Mutating a nanobody against an AMMECR1 domain-containing protein

Target, an AMMECR1 domain-containing protein from an Atribacteria bacterium: MKAKEESAYVRLARETVENYIKHGKIITPPLGLPEEMTNQKAGAFVSIKKFGNLRGCIGTFMPTQENIAQEIIKNAISAAVDDPRFSPVTVSELGDLIIFSSLF

Starting nanobody (numbered sequentially, like the target): EVQLVESGGGLVQPGGSLRLSCAASDYTFDIDIMGWYRQAPGKGREFVAAISLDGETGYADSVKGRFTISRDNSKNTVYLQMNSLRAEDTAVYYCAALSISDDLRNYWGQGTQVTVSS

Predicted complex (target, then binder):
């Protein structure tokens, strides 16, 4: 383990991947996010690594969703299951993933 | 660490053209995305255009058809050709870059002023 201090972007991306992979659930933005994440639009990237190697990465140059949180949610799911370079992430892998997210 | 240096800004009349350049240096990773943002006085920073390492592009609606982004991967330099300039294009233009290998770290230049005025 290793938990470093995580940004709100990374926490949202992780929560999204975990809920989708474990339960097939697409979460809505949780309460308590920084105001900018629900009030502003941006392109966003989500990158997933496993044991230091790229496991998936999807992003957008410009906003495609109503706000940053929804952009991250969409791209986190895509990085986990819709990156054509990789097979979908499985439940057994979740504990081994390191997730990154940033705006573009 | 990566450094981005913009050039090519200036004063131009409405309807005119400028070409911006942004050169990256000190990189140890591929620079996967390069692009441009702009910020007018009293306004937020807004997306203008971006281009990926493999040549995919994206443009803000306000500049489509007037601006063209390109890059020279051998020099890690991105260009923005700005045609049919309007007063509302007046802003500081910032070069932006993102590296997937550097864990999605963003890099920004210091900005170059573009002023469109009679």
């Amino acid at each position: 383990m290793k938990a470093k201090e995580e940004s709100a972007y990374v926490r949202l991306a992780r929560e999204t991947v975990e809920n989708y992979i474990k339960h097939g659930k697409i979460i809505t933005p949780p309460l308590g996010l920084p105001e900018e994440m629900t009030n502003q639009k941006a392109g966003a990237f989500v990158s997933i690594k496993k044991f230091g190697n790229l496991r998936g990465c999807i992003g957008t140059f410009m906003p495609t969703q109503e706000n940053i949180a929804q952009e991250i949610i969409k791209n986190a799911i895509s990085a986990a299951v819709d990156d054509p370079r990789f097979s979908p992430v499985t439940v057994s892998e979740l504990g081994d993933l390191i997730i990154f997210s940033s705006l573009f | 660490e990566v450094q981005l240096v913009e050039s090519g800004g200036g004063l131009v009349q409405p309807g005119g053209s400028l070409r911006l350049s942004c050169a990256a240096s000190d990189y140890t990773f591929d620079i996967d995305i390069m692009g441009w943002y702009r910020q007018a006085p009293g306004k937020g920073r807004e997306f203008v255009a971006a281009i990926s390492l493999d040549g995919e592009t994206g443009y803000a609606d306000s500049v489509k058809g007037r601006f063209t982004i390109s890059r020279d991967n051998s020099k890690n330099t991105v260009y923005l050709q700005m045609n049919s300039l309007r007063a509302e294009d007046t802003a500081v233009y910032y070069c932006a870059a993102l590296s997937i290998s550097d864990d999605l770290r963003n890099y920004w230049g210091q900005g170059t002023q573009v002023t469109v005025s009679s």

All structures here were modelled, so every effect on binding is a prediction rather than a measurement.

1. When L104I was introduced, the predicted complex was far weaker than the reference, the starting nanobody. Leu104 in CDR3 had rested against target Phe45, Val46, Ser47, Phe100 and Ser101, with its backbone hydrogen-bonded to target Ser102. The mutant had no reliable placement. Isoleucine is just as greasy but branches nearer the backbone, so shape was probably the problem.

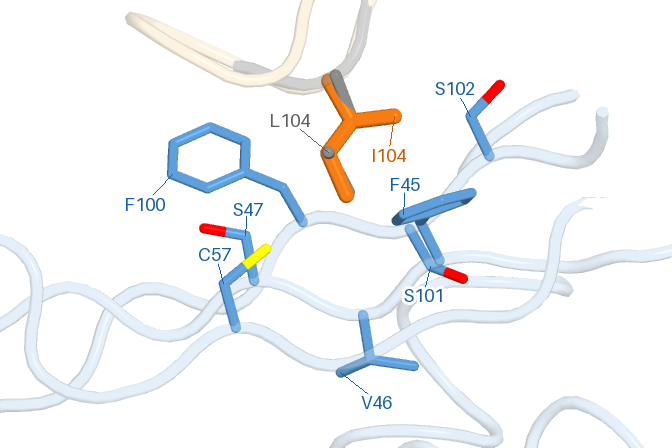
L104I beside target Phe45, Ser47 and Phe100, with the old side chain gray, the new one orange and target residues blue. Throughout, dashed lines are the polar contacts of just the one model drawn; the text follows the consensus of the predictions, so the two can differ.

2. The S52L+T57F+D103V candidate, set against the reference, was predicted to be a much weaker binder, with no dependable pose. Ser52 and Thr57 in CDR2 had only grazed target Phe61, while Asp103 in CDR3 had formed a salt bridge with target Lys49 and touched target Phe100. Valine cannot pair with lysine, which may have mattered, but the mutations were not tested separately.

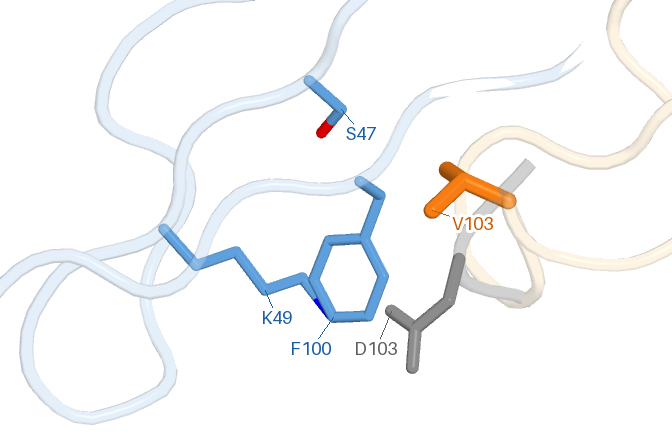
D103V, overlaid on the earlier pose, near target Ser47, Lys49 and Phe100.

3. Following T57R, the nanobody was predicted to bind about as strongly as before. Arginine skimmed target Phe61 just as threonine had, suggesting a peripheral position with room for a long, charged side chain. The reference stayed.

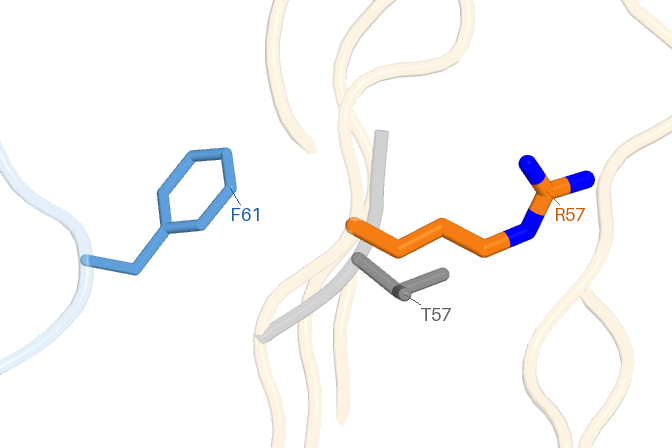
T57R next to target Phe61.

4. For T57D+L98R+D103P, the predicted verdict was a badly impaired binder that could not be placed with confidence. Leu98 in CDR3 had lain against target Phe45 and Phe104, where a charge may have been unwelcome. Proline also removed the acid that paired with target Lys49, and Asp57 added a charge near target Phe61. Their individual effects were unresolved.

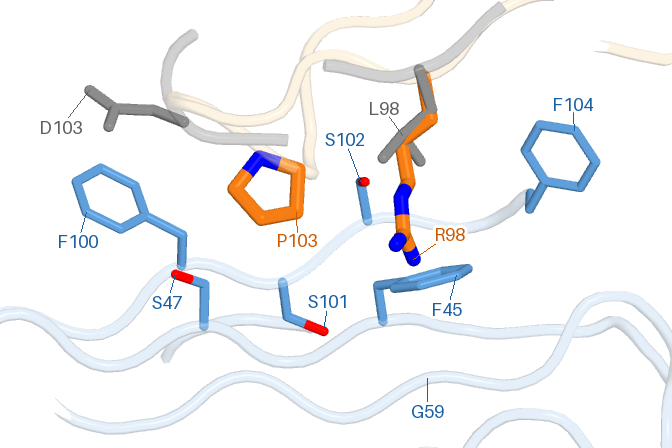
L98R and D103P, overlaid on the earlier pose, with target Phe45, Phe100 and Phe104.

5. When I100P+S101Y was introduced, the modelled complex was far weaker and its geometry uncertain. In CDR3, Ile100 had leaned on target Cys57 and Ser101 had brushed target Lys49. Either proline's backbone restriction or tyrosine's bulk could have disturbed the loop.

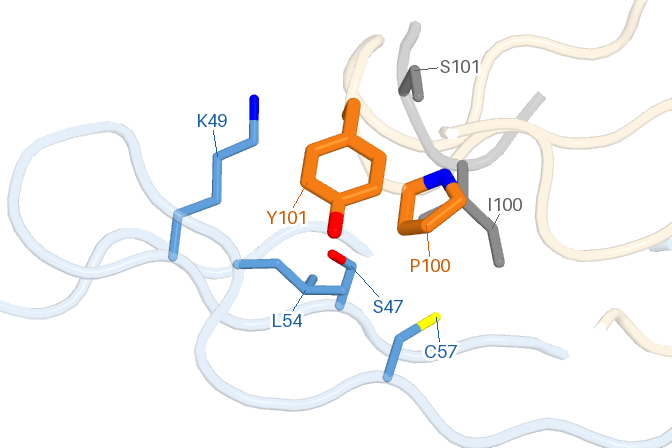
I100P and S101Y near target Lys49, Leu54 and Cys57.

6. The Y59F candidate was predicted to be roughly equivalent to the reference and was not kept. Both rings at this CDR2 position made only glancing contact with target Met62, so the tyrosine hydroxyl apparently contributed little.

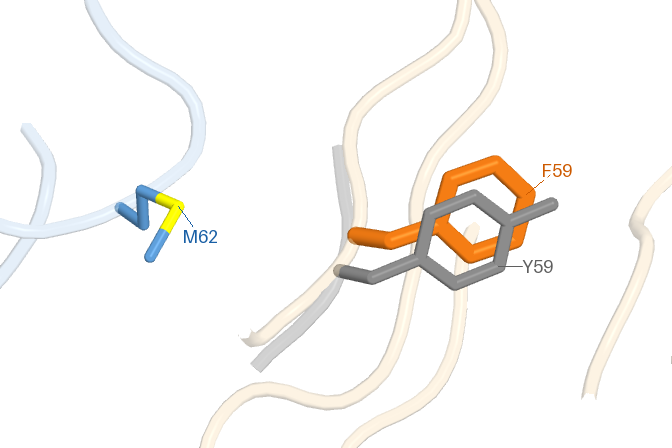
Y59F next to target Met62.

7. Following L98T+N106L, the nanobody was expected to bind far more weakly, and no trustworthy pose emerged. Threonine offered less hydrophobic surface to target Phe45 and Phe104. Leucine could not make the hydrogen bond that Asn106 in CDR3 had made to the backbone of target Leu103. Either loss might have contributed.

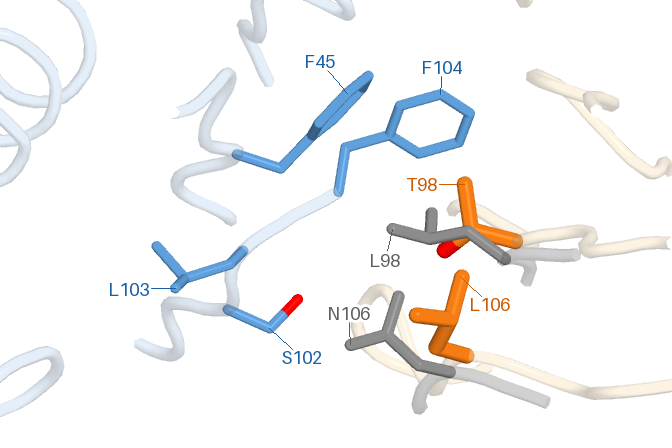
L98T and N106L with target Phe45, Leu103 and Phe104.

8. The prediction for L104S was a severely impaired binder with no settled position. Serine was presumably too short to cover the strand surface around target Phe45 and Phe100 that leucine had reached. Like isoleucine, it suggested that this arrangement of CDR3 was sensitive to the shape of residue 104.

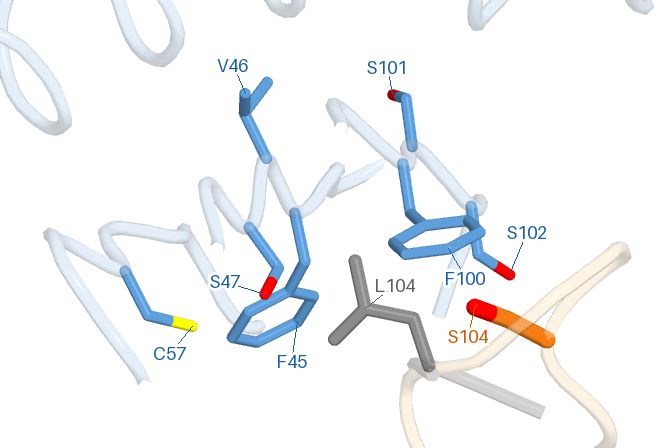
L104S with target Phe45, Ser47, Phe100 and Ser102.

9. When L98S was introduced, the predicted complex was much weaker, again without a credible pose. This mutation isolated position 98, so replacing the leucine was enough to cause the drop. A small polar group probably left target Phe45 and Phe104 poorly covered.

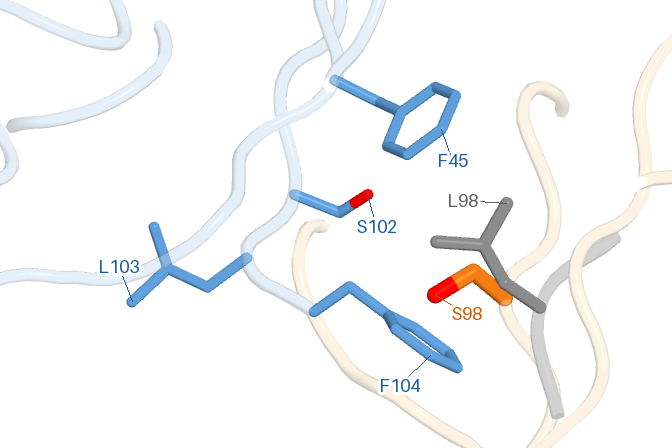
L98S near target Phe45 and Phe104.

10. The G35N+L98H candidate was computed to be a far weaker binder than the reference, and its placement was unreliable. Gly35 in CDR1 had sat just within reach of target Phe104, so an added side chain may have crowded that ring. Histidine also replaced a flexible hydrocarbon with a polar ring, consistent with the poor results of the other Leu98 replacements.

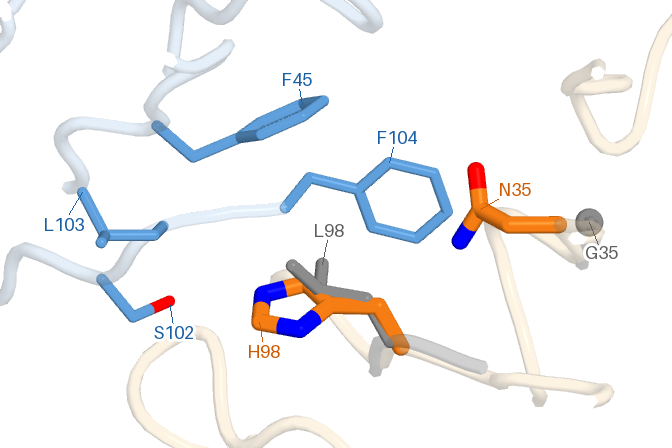
L98H and G35N, overlaid on the earlier pose, with target Phe45 and Phe104.

11. Following G58N+A97P+I100E, predicted binding was far weaker, with no convincing complex. Gly58 in CDR2 had lightly touched target Phe61 and Met62, and Ala97 at the base of CDR3 had grazed target Phe104. Glutamate put a charge where Ile100 had met target Cys57, while the other two mutations may have strained the backbone. None could be singled out.

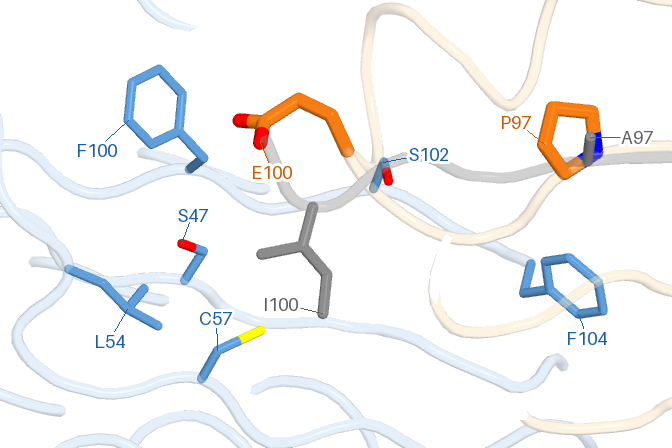
I100E and A97P, overlaid on the earlier pose, with target Leu54, Cys57 and Phe104.

12. For T57I+S101E, the predicted verdict was an improved binder, and it became the reference. Ile57 still only brushed target Phe61. Glu101 hydrogen-bonded to target Lys49 through its own backbone, where serine had made only slight contact. An acid near a lysine is plausibly favorable, although no salt bridge appeared and the gain belonged to the pair.

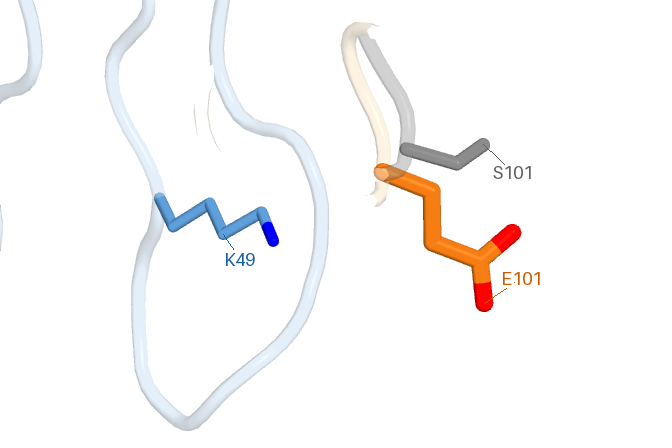
S101E next to target Lys49.

13. When N106R was introduced, the modelled complex was about as tight as the new reference, which stayed. The hydrogen bond to the target backbone moved from Leu103 to Phe104, and arginine also lay against that phenylalanine. It looked like an even trade.

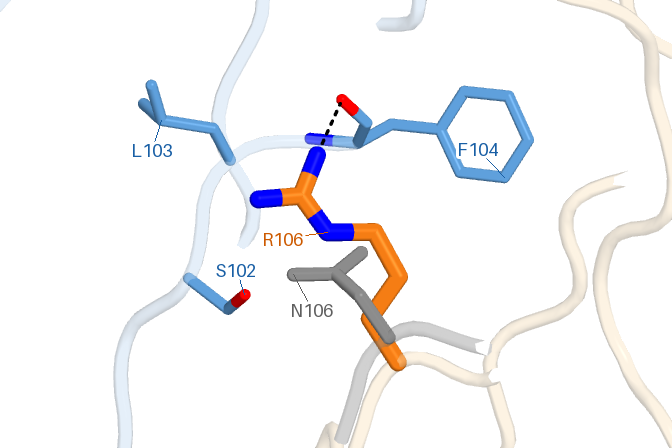
N106R with target Ser102, Leu103 and Phe104.

14. The I33V+E56R+D103N candidate was predicted to be a stronger binder than the reference and replaced it. Val33 in CDR1 kept isoleucine's contacts with target Phe45, Phe61 and Phe104. Arg56 in CDR2 stayed against target Phe61, as glutamate had, and added a hydrogen bond to the backbone of target Gly59. Asn103 exchanged the salt bridge with target Lys49 for a hydrogen bond and still touched target Phe100, so a charge was not essential there. The added bond may have helped, but no mutation was isolated.

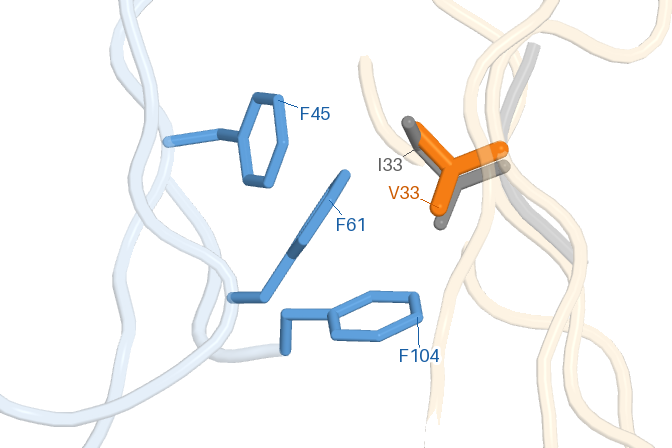
I33V among target Phe45, Phe61 and Phe104.

15. Following I100L, the nanobody was predicted to bind far more weakly, so the reference stayed. Ile100 had touched target Leu54 and Cys57, whereas leucine kept Cys57 and swapped Leu54 for target Phe45. That exchange did not readily explain so large a drop, though isoleucine's branching may have helped shape the loop.

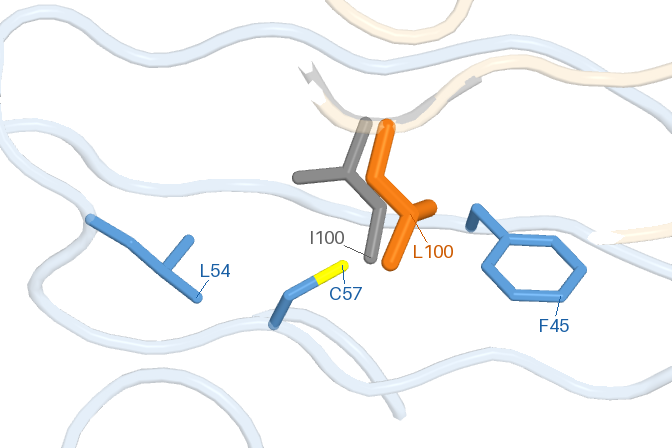
I100L with target Phe45, Leu54 and Cys57.

16. The prediction for L104R was an improved binder, and it was kept. The pose shifted. Arginine gave up leucine's side-chain packing, retained the backbone hydrogen bond to target Ser102 and added a backbone-to-backbone bond with target Leu103. Binder Ser52, Ala96 and Leu98 gained contacts with target Phe61, Phe104 and Ser102, respectively. Binder Ile100 left target Leu54 and Cys57, and Glu101 lost its backbone bond to target Lys49, forming a salt bridge with it in the new pose. The gain probably came from this rearrangement, which neither isoleucine nor serine had produced in the starting nanobody.

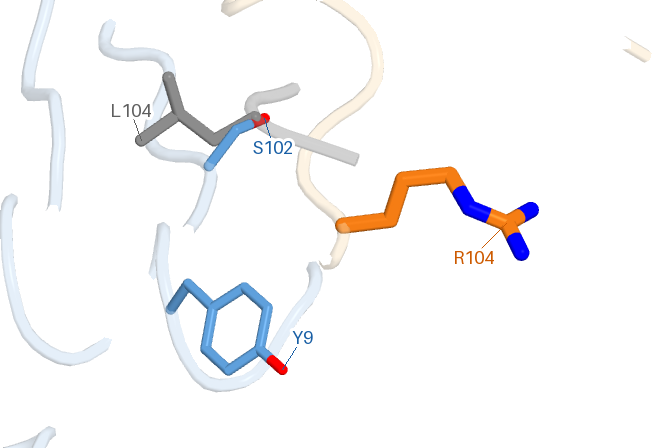
L104R near target Tyr9 and Ser102, with the old binder overlaid on the new pose.

The best design overall carried I33V+E56R+T57I+S101E+D103N+L104R. It was predicted to bind far better than the start, with a confidently modelled interface.

Final sequence: EVQLVESGGGLVQPGGSLRLSCAASDYTFDIDVMGWYRQAPGKGREFVAAISLDGRIGYADSVKGRFTISRDNSKNTVYLQMNSLRAEDTAVYYCAALSIEDNRRNYWGQGTQVTVSS

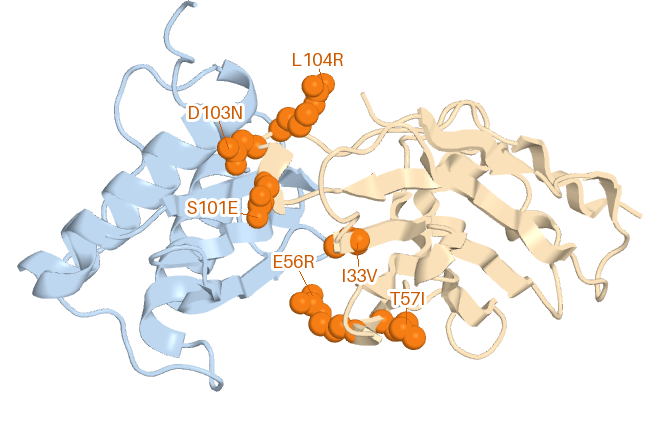
The whole final complex, with the target pale blue, the binder pale orange and the side chains that differ from the start as orange spheres.

For this target, the predictions favored hydrophobic cover over its Phe45, Phe61 and Phe104. The binder supplied that with Val33, Ala50, Leu98 and the framework aromatics Tyr37 and Phe47. They also favored a CDR3 that hydrogen-bonded along the target strand from Ser101 to Leu103, largely through backbone atoms.

Around that core, the best model had binder Glu101 paired with target Lys49, Asn103 and Arg56 bonded to the target backbone, and Arg105 bonded to target Gln40. Arginine was preferred at binder position 104, together with the shifted pose. Binder positions 57 and 59 tolerated some variation, and 106 accepted either asparagine or arginine.

The predictions argued against polar or charged replacements for binder Leu98, and against isoleucine or serine at 104. Prolines in CDR3 also fared badly, though only in combination with other mutations. Even swapping leucine and isoleucine was costly at binder positions 100 and 104, so matching hydrophobicity alone was a poor guide in this loop.